# Editing an antibody Fv against a stress-response A/B barrel protein

The target was a stress-response A/B barrel domain-containing protein from Bacillales.

Target sequence: MYEHLVVFRFNEQYKPGNGEQLVQTLLALKDSIPGIVELTAGVNETEETENIHGYTLGLRVTFSDQEALRKYGPHPAHQHFVGLLEGIIENVVVVDYPVF

Starting Fv, numbered sequentially along each chain: VH: QVQLQQWGAGLLKPSETLSLTCAVYGGSIRGYIWSWIRQPPGKGLEWIGEIYHSGSADYNPSLKSRVTMSVDTSKNQFSLKVSSVTAADTAVYFCARLNNFFRGMGVWGKGTTVTVSS VL: QSVLTQPPSASGTPGQRVSISCSGSSSFNEKALVWWYQQLPGTAPKLLIFANSMRPSGVPDRFSGSKSGTSASLAISGLRSEDEADYYCAAIDSEEMLYVFGTGTKVTVL

A model of the two together, with the target as the first chain:
């Protein structure tokens, strides 16, 4: 299996209600995109506030294999989510690794 | 700054195999998707396919039976082969880097003119 | 295969606003993202707009993209002679998950 971890940093155009709507859109991807074994998303609630660095939303996707991760990027449902980031996204950090 | 430099034979006879190579300078071939696009004389752009550094590829269905892409990570290069060429394969061929997340082609080679004689 | 249709040409005088439409069938629904490319004569394409309306670093803000339903548009405000080029939209075909370029629009500056 293959893990795909993403954290999102938003600019000042980001509004309080955006996080919940983005999370619901991300959660819906599990049923729309083949090869997703598990998907979780949420607003950052860490008590380590000095370590947030502006990253307020997290995504974890477990794929069946690396090929499923490769096809996830261009999938129309994923691209729809990317479009919702228009005007509010500042940066993303991505970590991909195999699971034994 | 990432730059793409491409080369290959520019004049072919029908039934020959087109072979083009694209080298990546100022960056790694890893972490991106690599694409080939062609443009027949006086016509629009046609996506040929894309390849990951792992060697996994997706091709335009109209060309899939004749197209092979490959990556040589040790040379920081990727390549295109088109078998059984005809005059319809006459075009300028571009290599490009596709951003994984936003899927835009932000870095392009300068193009290679390929002519298939009659 | 799906086709993204653009007008074959558009023109304006310096300082004017020019708009280019892009529309398609099954590969171009209300959720599809659109990219725009500029191709100056004799050169490779250049990414101008990604994800409907986002500009890469270095692209002037007089280039703007938008999308409403199944129709997308590129607008060039304050038209300049260096904007004379071919413009292509692109999208991912949702049925085959492949990258499709539009038919292209030649912009002429009068």
């Amino acid at each position: 299996m293959y893990e795909h971890l993403v954290v999102f940093r938003f600019n000042e155009q980001y509004k309080p209600g955006n996080g919940e709507q983005l999370v619901q859109t991300l959660l819906a991807l599990k049923d729309s995109i083949p090869g997703i074994v598990e998907l979780t998303a949420g607003v950052n609630e860490t008590e380590e506030t000095e370590n947030i660095h502006g990253y307020t939303l997290g995504l974890r996707v477990t794929f069946s294999d690396q090929e499923a991760l490769r096809k996830y990027g261009p999938h129309p449902a994923h691209q729809h989510f990317v479009g919702l980031l228009e005007g509010i996204i500042e940066n993303v950090v991505v970590v991909d690794y195999p699971v034994f | 700054q990432v730059q793409l430099q491409q080369w290959g034979a520019g004049l072919l006879k029908p039934s020959e195999t087109l072979s083009l190579t694209c080298a990546v300078y100022g960056g790694s071939i890893r972490g991106y998707i690599w694409s080939w696009i062609r443009q027949p004389p006086g016509k629009g752009l046609e996506w040929i396919g894309e390849i990951y550094h792992s060697g996994s590829a997706d091709y335009n269905p109209s060309l899939k039976s004749r197209v092979t892409m490959s990556v040589d990570t040790s040379k920081n290069q990727f390549s295109l082969k088109v078998s059984s060429v005809t005059a319809a394969d006459t075009a300028v061929y571009f290599c490009a880097r596709l951003n994984n997340f936003f899927r835009g082609m932000g870095v392009w080679g300068k193009g290679t003119t390929v002519t298939v004689s009659s | 295969q799906s086709v993204l249709t653009q007008p074959p040409s558009a023109s304006g005088t310096p300082g004017q606003r020019v708009s280019i439409s892009c529309s398609g069938s099954s590969s171009f629904n209300e959720k599809a993202l659109v990219w725009w490319y500029q191709q100056l004569p004799g050169t490779a394409p250049k990414l101008l707009i990604f994800a409907n309306s986002m500009r890469p670093s270095g692209v002037p803000d007089r280039f703007s993209g938008s999308k409403s339903g199944t129709s997308a548009s590129l607008a060039i405000s304050g038209l300049r002679s260096e904007d004379e080029a071919d413009y292509y939209c692109a999208a991912i075909d949702s049925e085959e998950m492949l990258y499709v370029f539009g038919t292209g629009t030649k912009v002429t500056v009068l």

All structures here were modeled, and every effect on binding is a computed estimate that no experiment has tested.

## CDR-H3 and the light-chain loops

The first candidate combined VH R103Y with VL L33F. VH Arg103 had rested against target Gly73 and Pro74, and VL Leu33 against target Gln79 and Val82. The pair was far inferior to the starting design by the score and was dropped. No reliable pose emerged. Two new rings may have crowded the interface, but neither edit could be blamed individually.

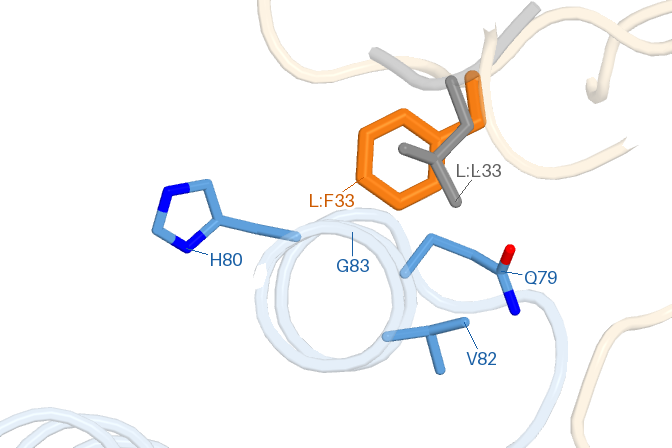
VL L33F, with the old side chain gray, the new one orange, and target Gln79, His80, Val82 and Gly83 blue. Only one of the repeated predictions is pictured each time, with dashes for its possible hydrogen bonds; the text goes by what most predictions agree on, which may be fewer bonds.

VL S94L replaced a CDR-L3 serine that only grazed target Pro76. The score was essentially unchanged, so the starting design remained the incumbent. Leucine did settle against the proline, but that extra hydrophobic contact apparently added little.

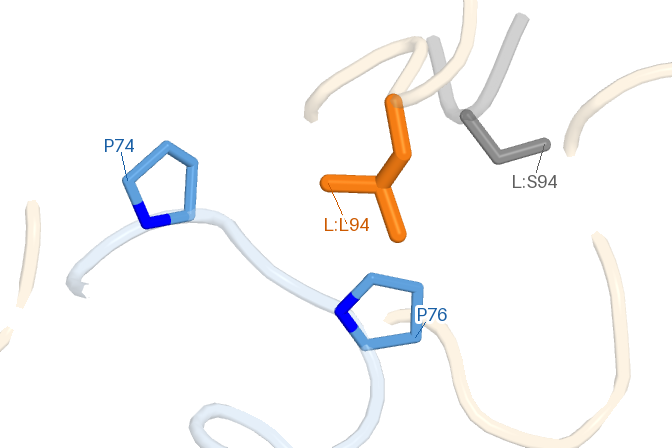
VL S94L near target Pro74 and Pro76, with the old binder laid onto the new pose.

In CDR-H3, VH F102L removed a ring that lay against target Val82. This candidate tied with the incumbent and was not kept. Leucine made no lasting target contact, and VH Asp58 came near the like-charged target Glu67. The ring's contact therefore seemed dispensable.

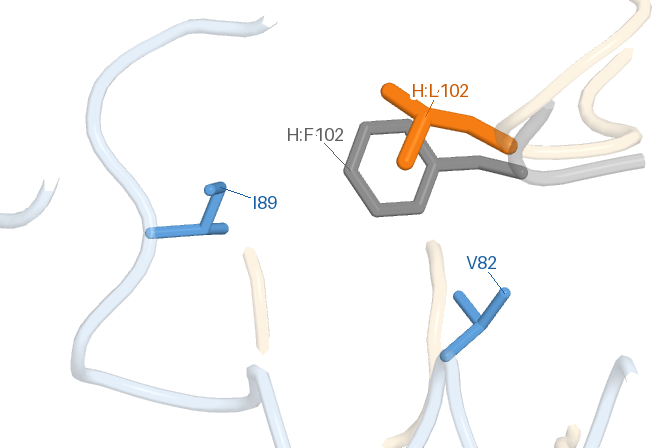
VH F102L beside target Val82 and Ile89.

Next door, VH F101P replaced a phenylalanine nestled among target Phe8, Val82, Leu85 and Val92. By the score, it was far inferior, and phenylalanine stayed. The complex could not be modeled with confidence. Proline restricts the backbone and lacks an amide hydrogen, so it may have distorted CDR-H3.

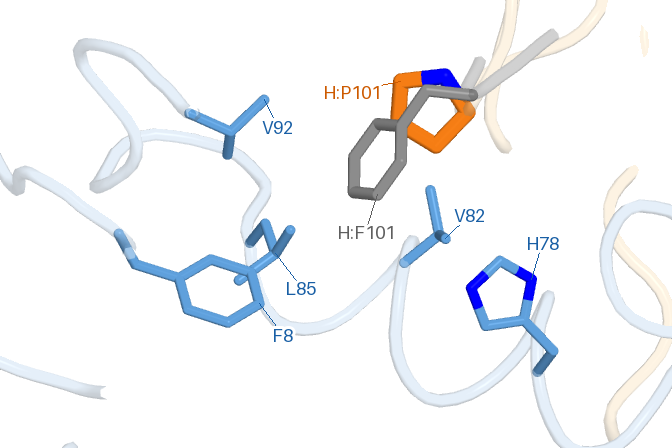
VH F101P with target Phe8, His78, Val82, Leu85 and Val92.

VL M54W enlarged a CDR-L2 residue that touched target Glu86 and Ile89. The result was level with the incumbent, which kept its methionine. Tryptophan met the same partners, suggesting that its added bulk found nothing more to engage.

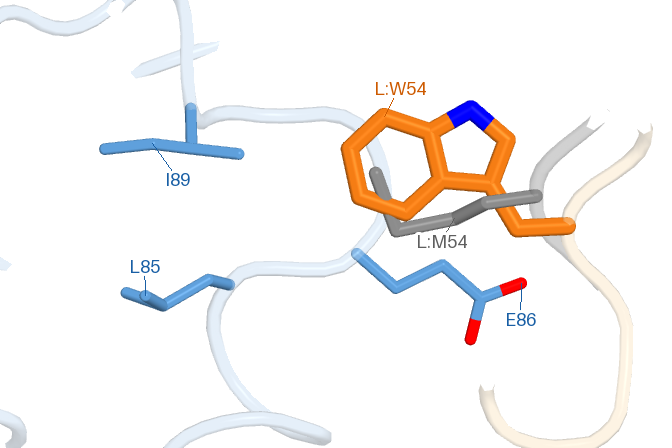
VL M54W next to target Leu85, Glu86 and Ile89.

## CDR-H2 and target Arg70

VH Y52N and VH S56L came together. Both original residues leaned on target Arg70, and the tyrosine also hydrogen-bonded to its backbone. The score hardly moved, and neither edit was retained. Asparagine only brushed the arginine, while leucine contacted both it and target Gln66. The effects could have been small or could have canceled.

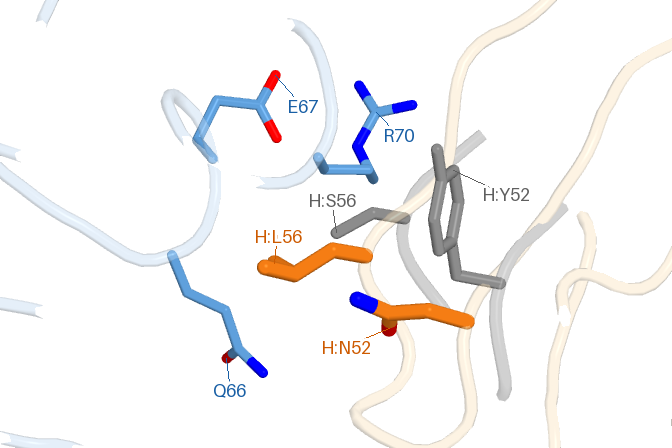
VH Y52N and S56L with target Gln66, Glu67 and Arg70.

Another candidate paired VH S56L with VH A57T. The serine had lain against target Arg70, which the alanine scarcely reached. This pair was comparable to the incumbent and was set aside. Leucine and threonine reproduced those contacts, which probably explained the tie.

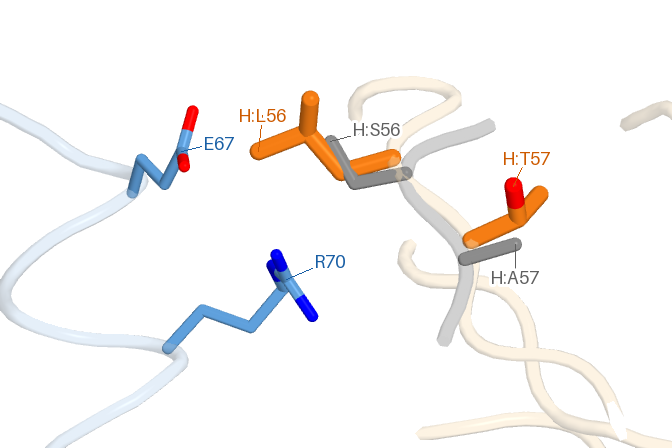
VH S56L and A57T near target Glu67 and Arg70.

VH Y52S, on its own, replaced the tyrosine that lay along target Arg70 and bonded to its backbone. It was superior by the score and became the incumbent. Serine hardly touched the arginine, but VH Ser56 gained a hydrogen bond to it. Removing the ring may have let nearby polar groups engage it better in this background. The earlier Y52N candidate, with leucine at VH 56, could not have made that serine's bond.

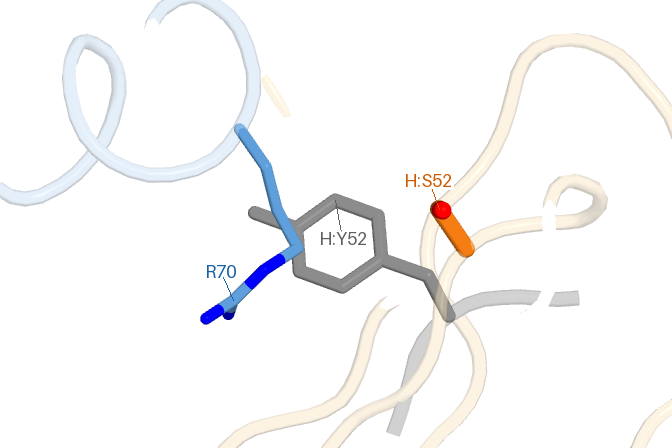
VH Y52S beside target Arg70.

VH A57Y changed an alanine whose backbone now hydrogen-bonded to target Arg70. The score showed no real difference, and alanine stayed. Tyrosine skimmed target Arg70 and Lys71 without that bond, while VH Ile33 gained contact with target Arg70 and VH Ser54 with target Gln66. Gains and losses perhaps balanced.

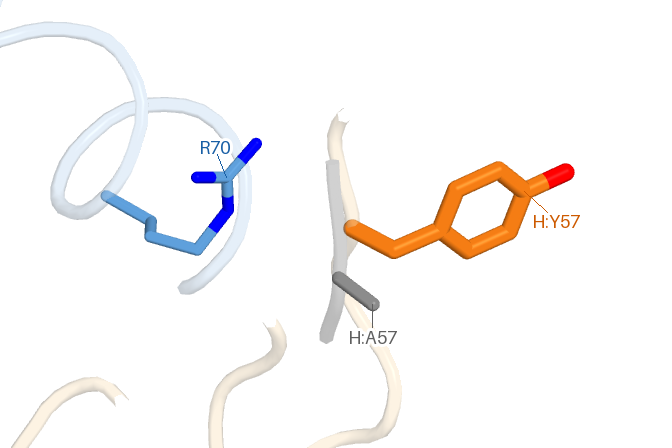
VH A57Y beside target Arg70.

## CDR-L3 and CDR-H2 along target Arg70 to Pro76

VL S94N and VL Y99P were tried jointly. The serine sat against target Pro76, whereas the tyrosine had no persistent target contact. The candidate proved superior by the score, and both edits were carried forward.

Asparagine kept the contact with target Pro76, and the new proline had no steady partner either. The differences lay in the heavy chain: VH Ile33 met target Arg70, VH Asn100 hydrogen-bonded to that arginine's backbone, and the backbone of VH Phe101 bonded to target Gln79. VH Ser56 lost a hydrogen bond to target Glu67. A reshaped CDR-L3 may have shifted the neighboring loops, though neither edit was tested alone.

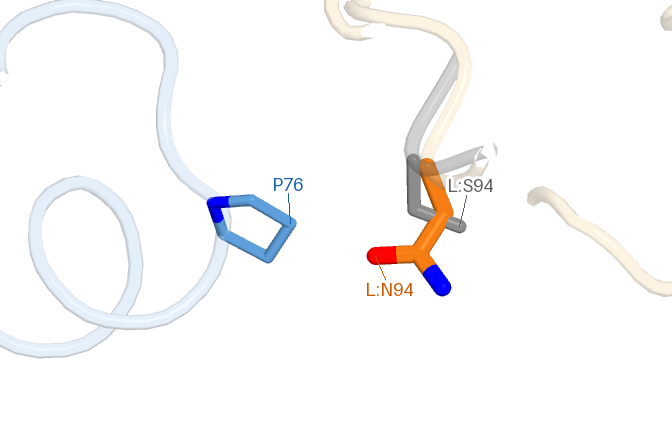
VL S94N next to target Pro76.

VH D58Y replaced an aspartate that formed a salt bridge with target Arg70. Far inferior by the score, it was discarded. Tyrosine still lay against the arginine, but VH Ile33 and Ser56 lost their hold on it, and a new contact between VL Met97 and target Pro74 did not compensate. The carboxylate probably both offset the arginine's charge and positioned it for its other partners, which a neutral ring could not do.

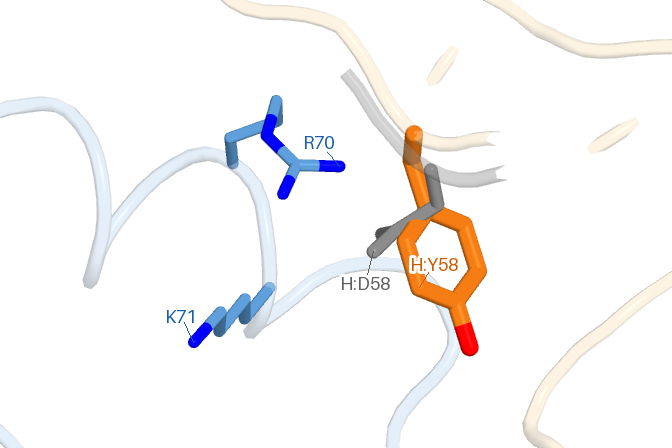
VH D58Y with target Arg70 and Lys71.

VL M97G removed a CDR-L3 side chain that covered target His75 and Pro76. The candidate was inferior by the score, so methionine remained. Glycine made only glancing contact with target Pro74. Lost nonpolar packing was the likely cause, perhaps along with a floppier loop.

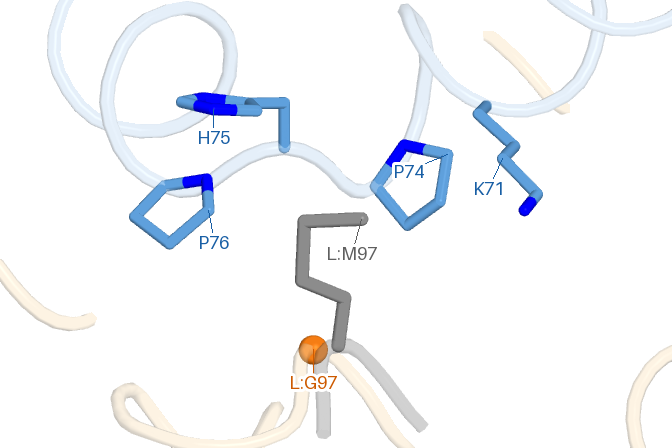
VL M97G with target Lys71, Pro74, His75 and Pro76.

## CDR-L2 near target Glu86

VL A51V enlarged an alanine that just reached target Glu86. By the score this edit was superior, and it joined the incumbent. Valine pressed against target Val82, VL Asn52 gained a hydrogen bond to target Glu86, and VL Met97 reached target Pro74, although the backbone bond from VH Phe101 to target Gln79 disappeared. The small branched side chain plausibly filled a hydrophobic gap and seated the loop more snugly.

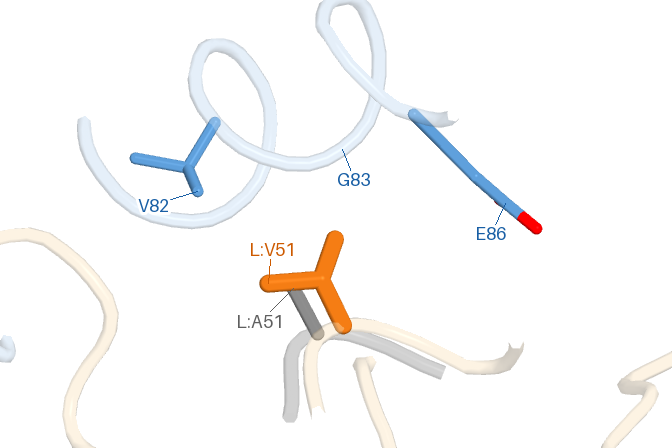
VL A51V near target Val82, Gly83 and Glu86.

## The heavy-chain loops

VH S52Y restored the original tyrosine in place of a serine that scarcely met target Arg70. The reversion scored on a par with the incumbent, and serine was kept. Tyrosine recovered its packing and backbone hydrogen bond, but the arginine lost its contact with VH Ile33, a salt bridge with VH Glu50 and the bond with VH Ser56. These looked like alternative ways to hold one residue, so serine's earlier advantage apparently depended on the surrounding sequence.

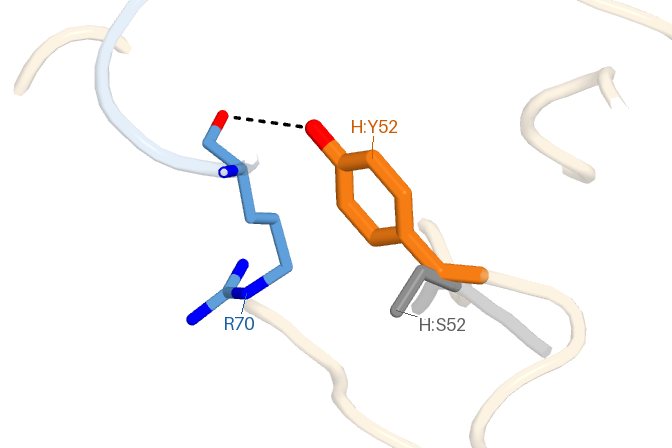
VH S52Y beside target Arg70.

In CDR-H1, VH I33Y changed an isoleucine that flanked target Arg70. It was neither superior nor inferior by the score and was not adopted. Tyrosine also flanked the arginine, while the VH Glu50 salt bridge and VH Ser56 hydrogen bond vanished. The ring's broader surface may have made up for them.

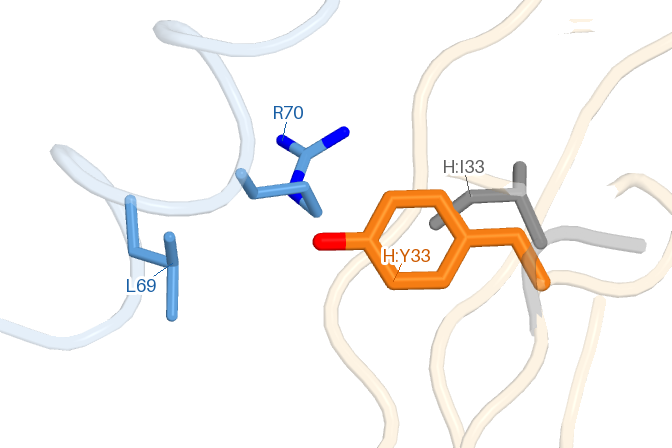
VH I33Y with target Leu69 and Arg70.

VH S56N replaced the serine that both touched and hydrogen-bonded to target Arg70. The score held steady, leaving the incumbent in place. Asparagine kept the packing without the bond. VH Ile33 and Glu50 also let go of the arginine, and VH Phe102 of target Val82. The contacts did not explain why these losses cost so little.

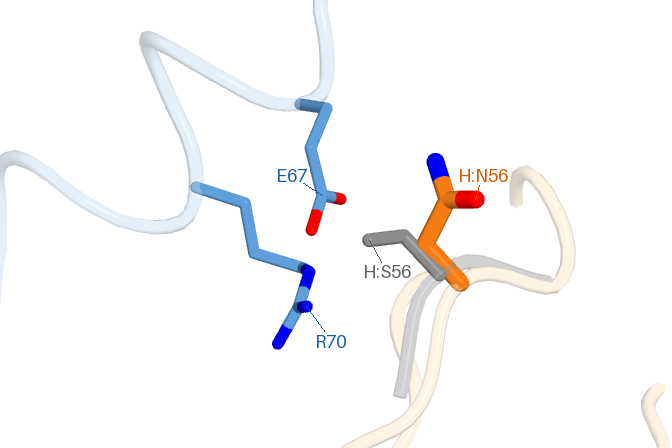
VH S56N near target Glu67 and Arg70.

VH S54G trimmed a CDR-H2 serine in faint contact with target Gln66. The candidate was equivalent by the score and went no further. Glycine's contact was just as faint, as might be expected at the rim of an interface.

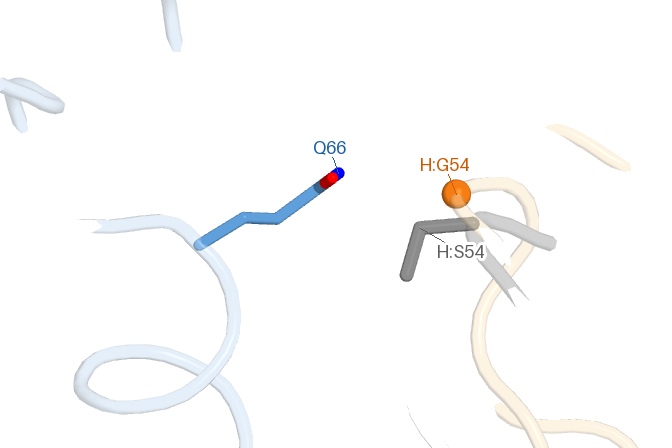
VH S54G beside target Gln66.

VH F101N put a small polar residue in place of the ring surrounded by target Phe8, His78, Val82, Leu85 and Val92. It roughly matched the incumbent by the score and was not retained. Asparagine kept only the His78 packing, but its backbone hydrogen-bonded to target Gln79, and VH Ser54 gained contact with target Gln66. This suggested that proline's earlier penalty arose more from backbone geometry than from losing the ring.

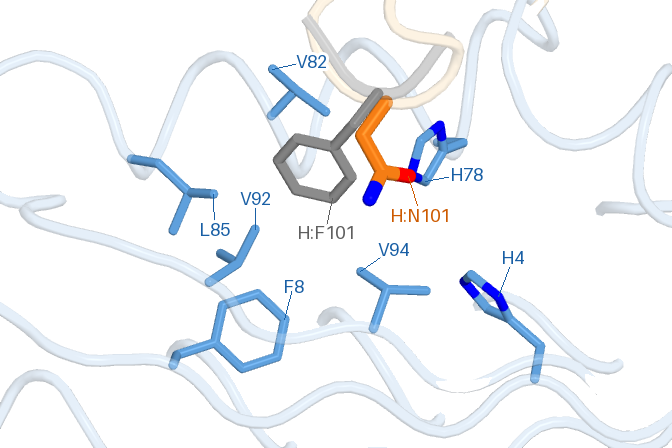
VH F101N with target residues including Phe8, His78, Val82, Leu85 and Val92.

## The whole interface

The best design carried VH Y52S with VL A51V, S94N and Y99P. It was far superior to the start by the score, and its interface was predicted with confidence.

Final sequence: VH: QVQLQQWGAGLLKPSETLSLTCAVYGGSIRGYIWSWIRQPPGKGLEWIGEISHSGSADYNPSLKSRVTMSVDTSKNQFSLKVSSVTAADTAVYFCARLNNFFRGMGVWGKGTTVTVSS VL: QSVLTQPPSASGTPGQRVSISCSGSSSFNEKALVWWYQQLPGTAPKLLIFVNSMRPSGVPDRFSGSKSGTSASLAISGLRSEDEADYYCAAIDNEEMLPVFGTGTKVTVL

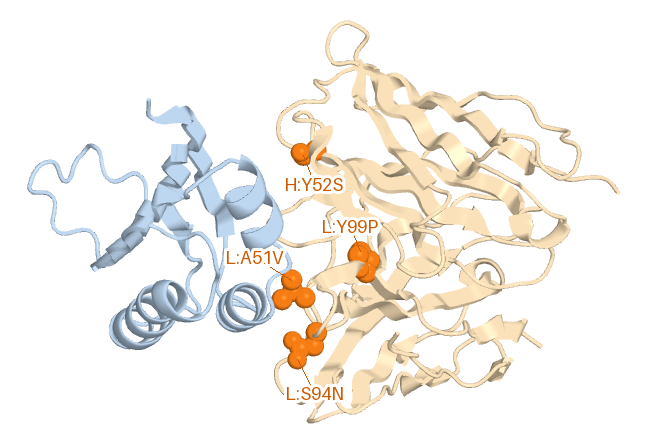
The final complex, with the target pale blue, the binder pale orange and side chains that differ from the start as orange spheres.

The predictions favored an acidic partner for target Arg70, above all VH Asp58, which in the final model also bridged to target Lys71. VH Ile33, Glu50 and Ser56 completed that site, though positions 33 and 56 tolerated change and a small residue at VH 52 helped only in context.

They also favored nonpolar side chains at VL 97, spanning target Pro74 to Pro76, and at VL 51, against target Val82, with polar VL Asn52 and Ser53 bonding to target Glu86. VH Phe101 occupied the hydrophobic patch around target Phe8 and Leu85, yet asparagine served about as well.

The changes to avoid, on these predictions, were proline at VH 101, tyrosine at VH 58, glycine at VL 97, and the combination of VH R103Y with VL L33F.